# A nanobody against a DUF2283 domain-containing protein from Ignisphaera

The target is a DUF2283 domain-containing protein from Ignisphaera: MSGVKLMDEGNEEYVVDLKSLGNAKIIYNSVTDTLHIIIDEGEADKAMLLENNIVVRIRNGRVIEIGIPDITKIIQE

The starting binder is a nanobody, numbered sequentially along the chain shown: QVQLVESGGGLVQAGGSLRLSCAASGRTLNAEYMGWFRQAPGKEREFVAVVHLVIDRTDYAHSVKGRFTISRDNAKNTVYLQMNSLKPEDTAVYYCAVGAISVRGELEEYWGQGTQVTVSS

In silico complex, binder last:
Amino acid sequence: MSGVKLMDEGNEEYVVDLKSLGNAKIIYNSVTDTLHIIIDEGEADKAMLLENNIVVRIRNGRVIEIGIPDITKIIQE
Amino acid sequence: QVQLVESGGGLVQAGGSLRLSCAASGRTLNAEYMGWFRQAPGKEREFVAVVHLVIDRTDYAHSVKGRFTISRDNAKNTVYLQMNSLKPEDTAVYYCAVGAISVRGELEEYWGQGTQVTVSS
């Protein structure tokens, strides 16, 4: 199974399963103006904030959700 | 699975201040935001203020910007709404809310019972 790896500042590796990304559910939350890409189910045990303000939620070393805040501002730019 | 308890409402004269508190209990690991909404009699519930839990960013309704401040205490799982320069049109039941993506990947909102704020002229 192919995956893309993310590294936090402690050199911990986290995997994004590219096959699961193709079947992800997309949810928009108008309260936070955030686009949620739901890759897998479950309760996150870690959240990471990336440099571009993207939020990544992780369970058991695998990315289960990607959140893109301010999505309406990104689209207009 | 998340329980919310609001407090701090009451009767206050115009120009006065109140501080609302909302304590959250239960599992909140997937929680995206905590915030305040309000509902005046005969009107729809409206957004007041929100804090994004991971980014730690706040947003406000235009009508309260500059007068209301939302803040949080992560150690207590509590958010506060400091309401200054209160006006009679701020009279409403104020509700605390938590928004989360459920374990099944659905957007869910949890609500408190509400606390009444009454601003007399």

Structures and outcomes alike are computed: every result below is a predicted change in binding, and none has been measured.

## Trial 1: G105P and L107Q

The target bound by the nanobody carrying G105P and L107Q is predicted to associate far less readily than with the current lead, here the starting design. Both residues sit in CDR3. In the lead, G105 makes a hydrogen bond through its backbone to the target's K25, and L107 lies against the target's I27 and N29. With the pair in place, the modelled position of the binder is too uncertain for new contacts to be read. Proline's rigid ring may not suit the glycine site, but the two substitutions are not separated. The lead stays as it is.

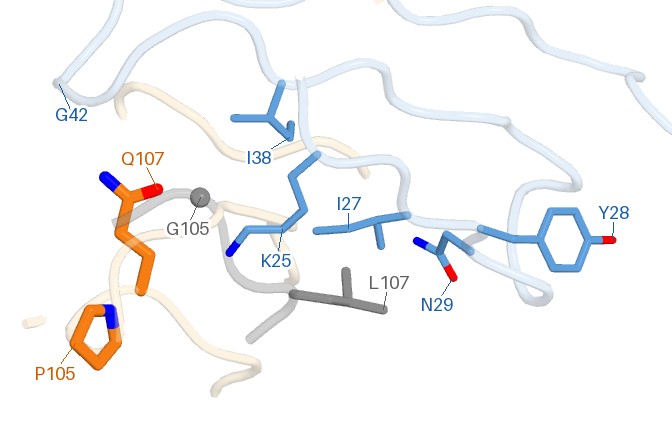
Close-up of G105P and L107Q laid onto the earlier design's pose, with old side chains in gray, new ones in orange, and the target's K25, I27, Y28, N29, I38 and G42 in blue. These views use one predicted model apiece and draw its polar contacts as dashes; the text follows the consensus of the predictions, so the two can differ.

## Trial 2: R104L and L107V

In the computed complex with the target, the variant with R104L and L107V binds less favorably than the current lead. R104, in CDR3, makes only slight contact with the target's K25 and E41, while L107 rests on the target's I27 and N29. No dependable placement emerges for the variant, so the fate of these contacts is unknown. Leucine gives up arginine's positive charge and valine is a little smaller than leucine, but nothing here shows which change matters. The lead is unchanged.

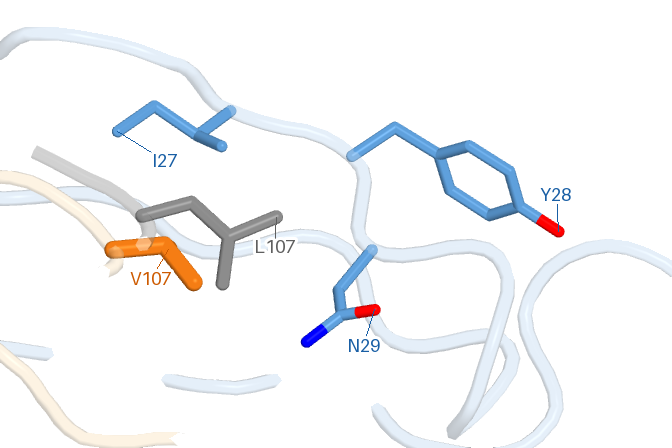
Close-up of L107V, with the target's I27, Y28 and N29 drawn.

## Trial 3: E32R and R57K

If E32R and R57K are introduced together, the predicted verdict for binding is improvement. In CDR1, E32 hydrogen-bonds to the target's N29, T32 and H36. Its replacement, R32, gives up those bonds, lies against the target's H36 and R57, and forms a salt bridge with the target's E65. In CDR2, K57 keeps the salt bridge that the binder's R57 makes with the target's D70.

The new charge pair with E65 probably helps, even though R32 also sits near the like-charged R57 of the target. Still, the two substitutions arrive together, and neither can claim the gain. Both are carried forward in the new current lead.

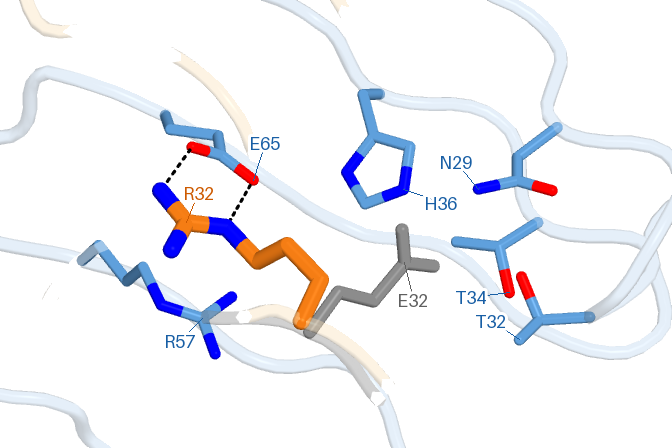
Close-up of E32R, with the target's N29, T32, T34, H36, R57 and E65 drawn.

## Trial 4: Y33R

Consider Y33R in CDR1. Relative to the current lead, the predicted affinity of this binder for the target is greatly lowered. Y33 lies across the target's N29, V31 and T32. For R33, the model offers no placement firm enough to interpret. Arginine is long and charged where tyrosine offers an aromatic face, and the loss of that face is a plausible reason for the drop. Y33 remains in the lead.

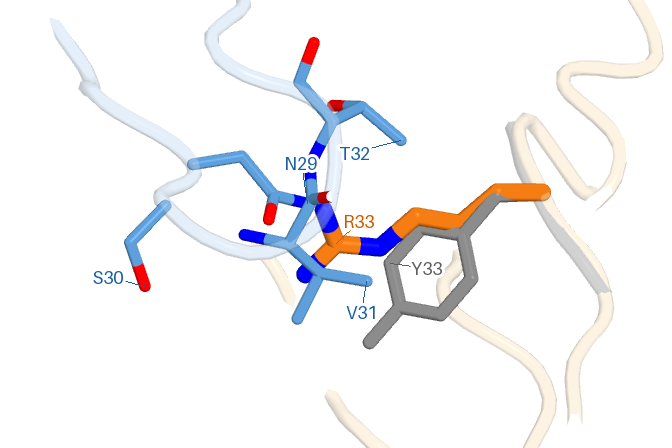
Close-up of Y33R laid onto the earlier design's pose, with the target's N29, S30, V31 and T32 drawn.

## Trial 5: R27K and Y33I

Carrying R27K and Y33I, both in CDR1, the complex with the target appears far less stable than the current lead in the prediction. R27 forms a salt bridge with the target's E43, and Y33 covers the target's N29, V31 and T32. The modelled pose of the variant is not reliable enough to show what replaces them. Lysine keeps the positive charge, whereas isoleucine is greasy but not aromatic, so Y33I looks the likelier source of trouble. That is an inference, since the two are tested only as a pair. The lead stands.

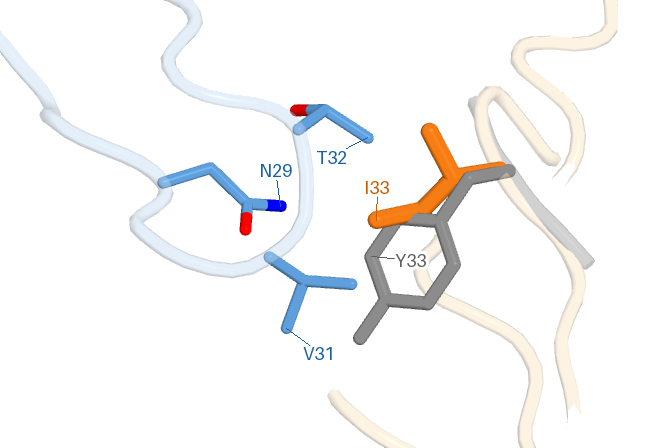
Close-up of Y33I laid onto the earlier design's pose, with the target's N29, V31 and T32 drawn.

## Trial 6: L107A

The target bound by the L107A variant is predicted to associate more readily than with the current lead. L107, in CDR3, rests on the target's I27 and N29. A107 is left with only a slight touch on I27, and the neighboring E106 loses its salt bridge with the target's K25.

On paper the interface loses contacts, so the contact list does not explain the gain. One possibility is that leucine is larger than this spot comfortably holds. L107A joins E32R and R57K in the new current lead.

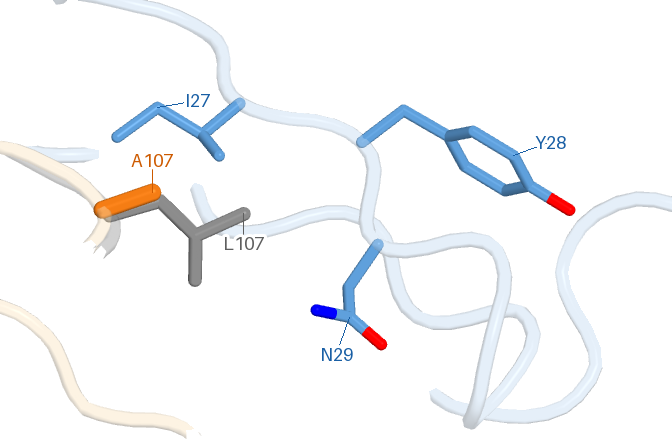
Close-up of L107A, with the target's I27, Y28 and N29 drawn.

## Trial 7: V103T

In the computed complex with the target, the V103T variant binds about as favorably as the current lead. V103, in CDR3, pairs backbone to backbone with the target's G42 and leans on G42 and E43. T103 does all of this too. Threonine is close to valine in size, and the hydrogen bond does not depend on the side chain, which probably accounts for the even result. The lead keeps V103.

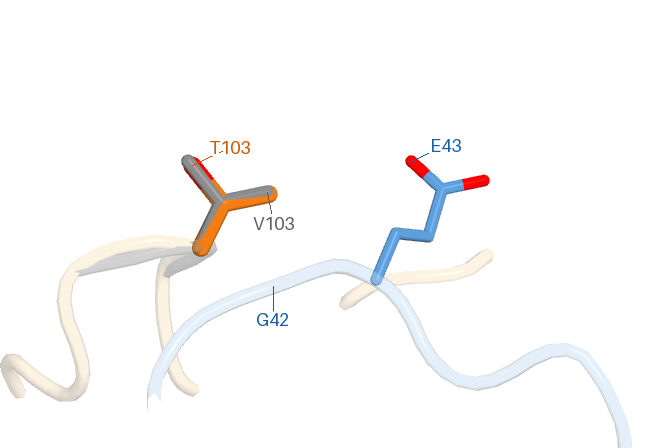
Close-up of V103T, with the target's G42 and E43 drawn.

## Trial 8: R27S

If R27S is introduced in CDR1, the predicted verdict for binding is essentially no change. R27 forms a salt bridge with the target's E43. Serine is short and uncharged, and S27 makes no lasting contact with the target. Elsewhere, the binder's I101 gains packing against the target's I38, which may offset the loss. Either way, this salt bridge seems to add little overall in the prediction. The lead keeps R27.

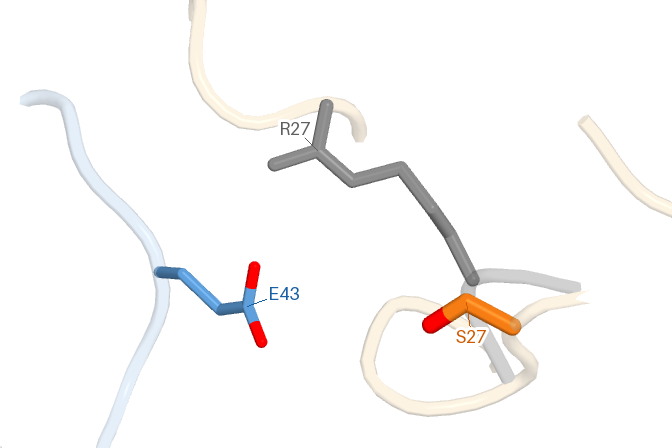
Close-up of R27S, with the target's E43 drawn.

## Trial 9: R104Y and G105E

Consider R104Y and G105E, neighbors in CDR3. Relative to the current lead, the predicted affinity of this binder for the target is greatly lowered. R104 only grazes the target's K25 and E41, while G105 bonds to K25 through its backbone. The variant's pose cannot be trusted in detail. A glutamate near K25 might look attractive by charge, so charge offers no ready explanation. Adding a side chain where glycine has none is the more plausible problem, though the pair is not separated. The lead is unchanged.

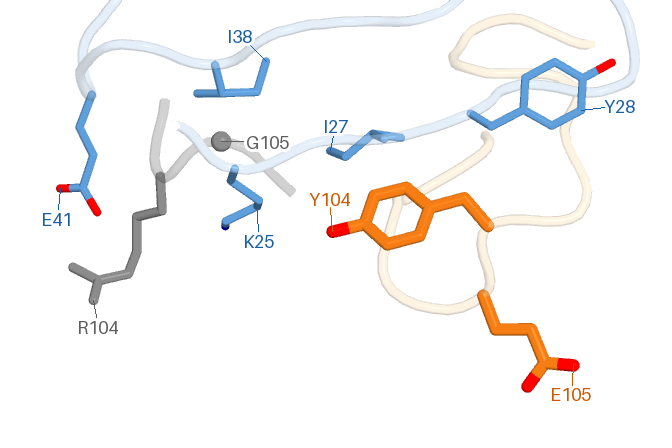
Close-up of R104Y and G105E laid onto the earlier design's pose, with the target's K25, I27, Y28, I38 and E41 drawn.

## Trial 10: G105Y

Carrying G105Y, the complex with the target appears far less stable than the current lead in the prediction. This single substitution puts a large aromatic side chain at the CDR3 position whose backbone bonds to the target's K25. The model finds no settled arrangement for it. The likely reason is size: tyrosine needs room that glycine does not. G105 stays in the lead.

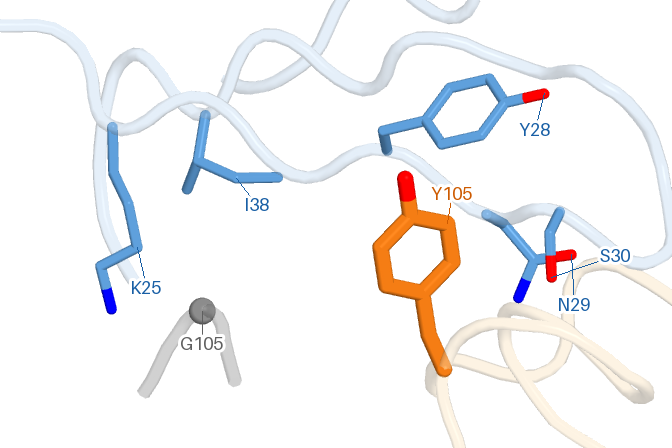
Close-up of G105Y laid onto the earlier design's pose, with the target's K25, Y28, N29, S30 and I38 drawn.

## Trial 11: I55S

The target bound by the I55S variant is predicted to associate more readily than with the current lead. I55, in CDR2, lies against the target's N53, V55 and P69. The smaller S55 keeps only the contact with N53. Around it, the binder's K57 gains contact with the target's N53 and P69, and I101 packs against the target's I38.

A small polar side chain suits the polar N53, and the contacts gained nearby may repay the greasy surface given up. I55S joins E32R, R57K and L107A in the new current lead.

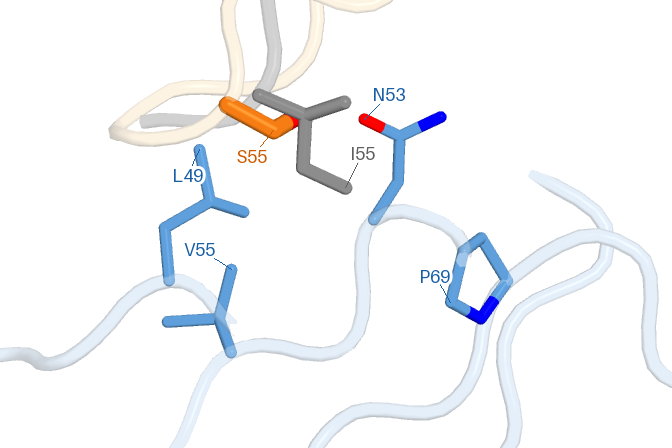
Close-up of I55S, with the target's L49, N53, V55 and P69 drawn.

## Trial 12: I101N

In the computed complex with the target, the I101N variant binds far less favorably than the current lead. I101, in CDR3, packs against the target's H36 and I38. Once asparagine replaces it, the binder's placement is no longer well defined. Asparagine is polar, so it is a poor partner for the greasy I38, and that mismatch probably contributes. I101 stays in the lead.

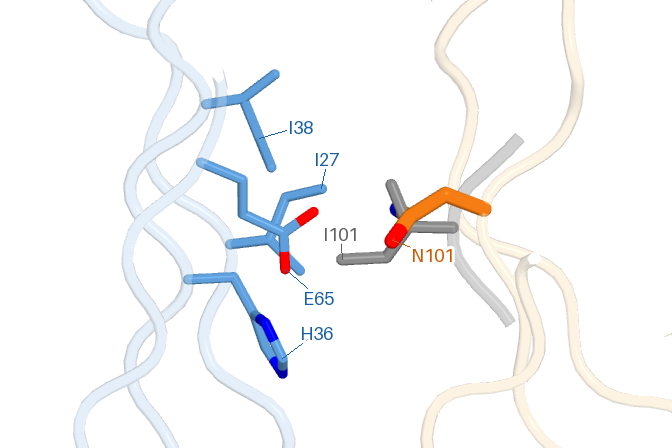
Close-up of I101N laid onto the earlier design's pose, with the target's I27, H36, I38 and E65 drawn.

## Trial 13: R32G and I101V

If R32G and I101V are introduced together, the predicted verdict for binding is severe impairment. In CDR1, R32 forms a salt bridge with the target's E65 and lies against H36 and R57. In CDR3, I101 packs on the target's H36 and I38. The variant's contacts cannot be read with confidence. Glycine has no side chain with which to reach E65, while valine stays greasy and is only slightly smaller than isoleucine. R32G is therefore the likelier culprit, but the pair leaves this open. The lead stands.

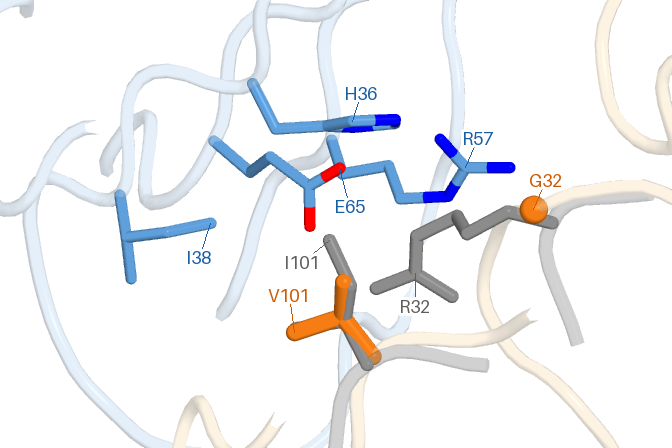
Close-up of R32G and I101V laid onto the earlier design's pose, with the target's H36, I38, R57 and E65 drawn.

## Trial 14: L29K

Consider L29K in CDR1. Relative to the current lead, the predicted affinity of this binder for the target is greatly lowered. L29 lies against the target's E43, and K29 keeps only a trace of that contact. Lysine's positive charge might be expected to suit the glutamate, yet no salt bridge appears. The weakened contact fits the direction of the result but hardly its size. L29 stays in the lead.

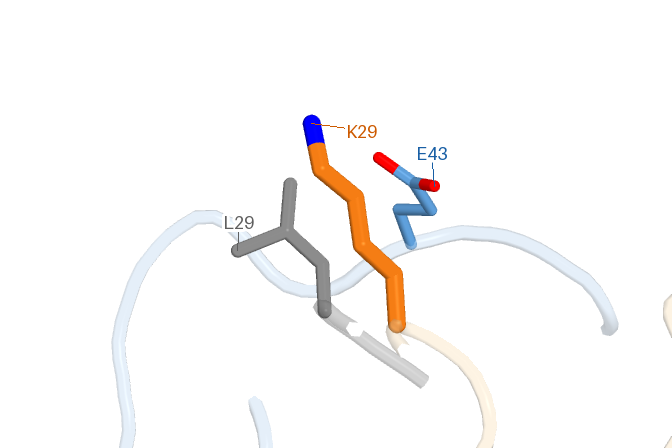
Close-up of L29K, with the target's E43 drawn.

## Trial 15: R32Y

Carrying R32Y in CDR1, the complex with the target appears far less stable than the current lead in the prediction. Y32 gains a hydrogen bond to the target's N29 and still lies against H36, but the salt bridge between R32 and the target's E65 is gone. Nearby, N30 and A31 pick up hydrogen bonds to the target's G42 and R57, while K57 of the binder loses its contact with N53 and P69.

Tyrosine carries no charge to pair with E65, and that loss probably outweighs the new bonds. R32 stays in the lead.

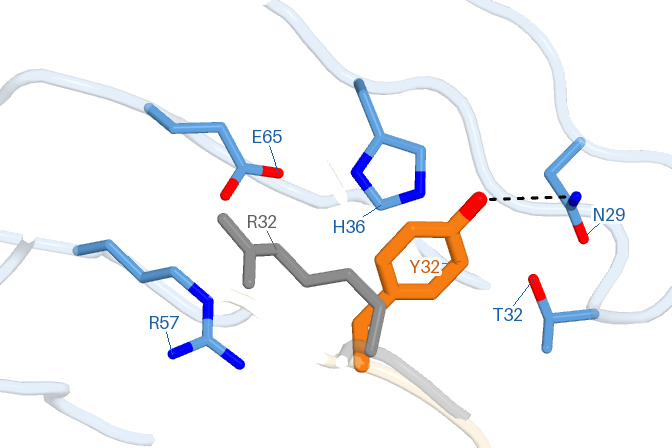
Close-up of R32Y, with the target's N29, T32, H36, R57 and E65 drawn.

## Trial 16: V103R and A107Q

The target bound by the variant with V103R and A107Q, both in CDR3, is predicted to associate about as readily as with the current lead. R103 keeps the backbone pairing with the target's G42 and the packing on G42 and E43. Q107 stays on the target's I27 and adds hydrogen bonds to N29 and to the backbone of Y28. Meanwhile, L29 loses its contact with E43, and Y33 its contact with N29. Gains and losses may simply cancel. The lead is unchanged.

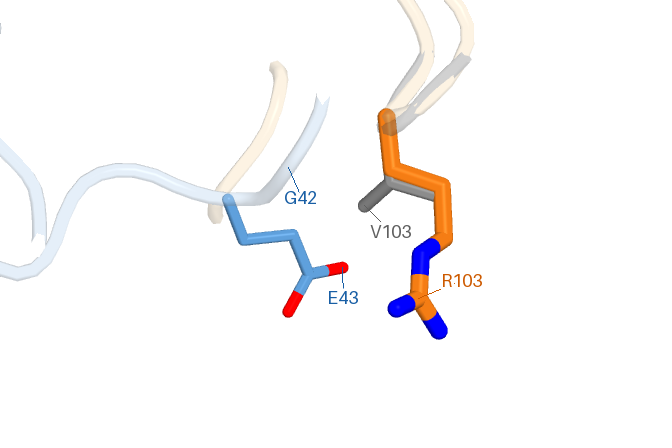
Close-up of V103R, with the target's G42 and E43 drawn.

## Trial 17: Y33E and G105D

In the computed complex with the target, the variant with Y33E and G105D binds far less favorably than the current lead. Y33, in CDR1, covers the target's N29, V31 and T32, and G105, in CDR3, bonds through its backbone to the target's K25. No trustworthy pose is available for the variant. Glutamate lacks tyrosine's aromatic ring and aspartate adds bulk at a glycine, so either could be harmful, and the trial cannot apportion the blame. The lead stands.

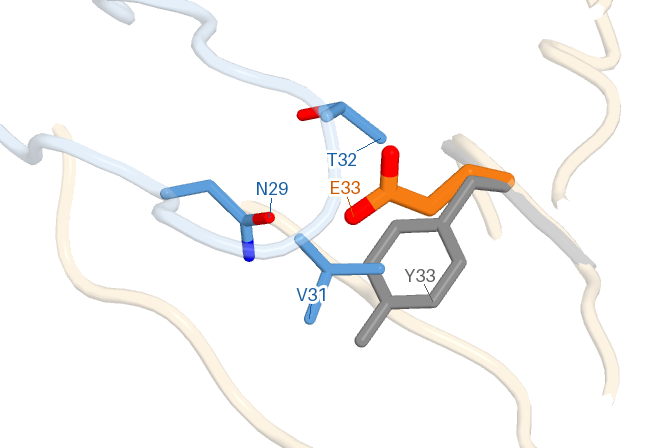
Close-up of Y33E laid onto the earlier design's pose, with the target's N29, V31 and T32 drawn.

## Trial 18: L29I

If L29I is introduced in CDR1, the predicted verdict for binding is severe impairment. I29 still lies against the target's E43, just as L29 does, and the one recorded loss is the contact between the binder's A107 and the target's I27. So small a change in contacts does not explain so large a drop. Leucine and isoleucine are equally greasy but branch differently, so shape may matter here. L29 stays in the lead.

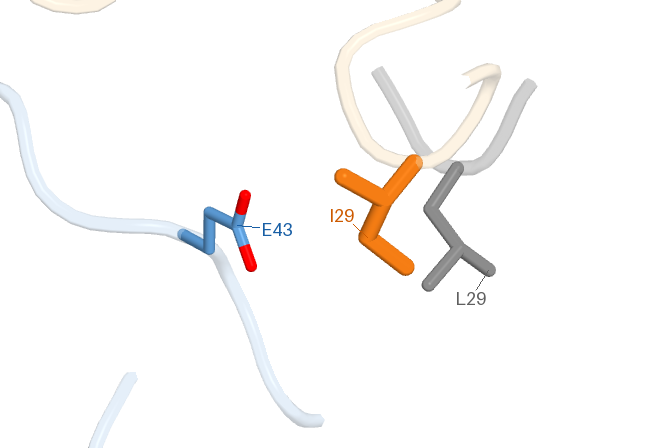
Close-up of L29I, with the target's E43 drawn.

## Trial 19: R104Y

Consider R104Y in CDR3. Relative to the current lead, the predicted affinity of this binder for the target is neither clearly raised nor clearly lowered. Like R104, Y104 only grazes the target's K25 and E41. E106 regains a salt bridge with K25, while Y33 gives up its contact with N29. A side chain that touches the target so lightly probably has little influence. The lead keeps R104.

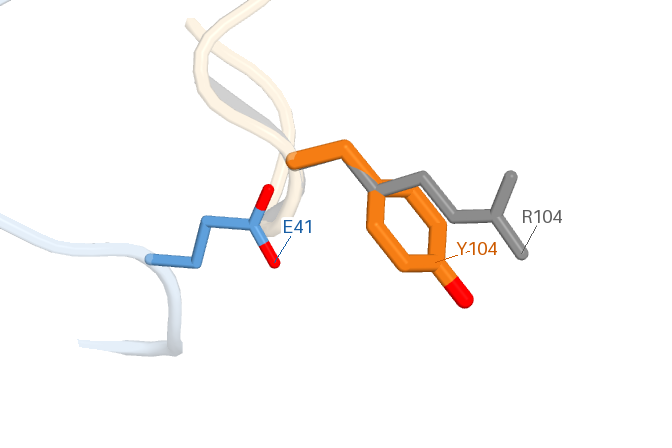
Close-up of R104Y, with the target's E41 drawn.

## The final design

The overall best design carries E32R, R57K, L107A and I55S, and is predicted to bind far better than the starting nanobody: QVQLVESGGGLVQAGGSLRLSCAASGRTLNARYMGWFRQAPGKEREFVAVVHLVSDKTDYAHSVKGRFTISRDNAKNTVYLQMNSLKPEDTAVYYCAVGAISVRGEAEEYWGQGTQVTVSS

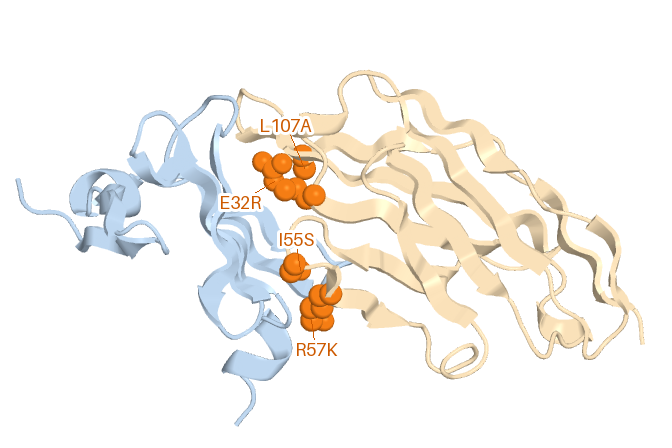
The whole final complex, with the target in pale blue, the binder in pale orange, and the side chains that differ from the start as orange spheres.

## What this target wants from a binder

The predictions favor an aromatic residue at position 33, where tyrosine covers the target's N29, V31 and T32. Arginine fails there on its own, and isoleucine and glutamate fail in pairs. At position 32 they favor arginine, which can reach the target's E65. Tyrosine alone is much worse, and so is glycine alongside I101V. The original gain from E32R came with R57K, so its share is unknown, but lysine at 57 keeps the charge pair with the target's D70.

Position 101 calls for a greasy side chain against the target's H36 and I38. Asparagine is strongly disfavored, while valine is tested only beside R32G and remains unresolved. Position 105 is best left as glycine, whose backbone bonds to the target's K25. Tyrosine fails there alone, and proline, glutamate and aspartate fail in company. Position 29 favors leucine, since both lysine and isoleucine are much worse, though the contacts do not fully say why.

Two places reward smaller side chains. Serine at 55 improves on isoleucine beside the target's N53, and alanine at 107 improves on leucine near I27. Glutamine at 107 is not ruled out, because it holds level when paired with V103R.

Other positions are forgiving. Position 103 pairs with the target's G42 through its backbone and tolerates threonine, and also arginine in a pair. Serine at 27 and tyrosine at 104 change little.

Overall, the predictions favor keeping the aromatic, greasy and glycine anchors, matching the target's acidic E65 and D70 with positive charge, and avoiding bulk at 105 and polar replacement at 101. They also caution against judging by contact counts alone: L107A gains while losing contacts, and R32Y falls despite new hydrogen bonds.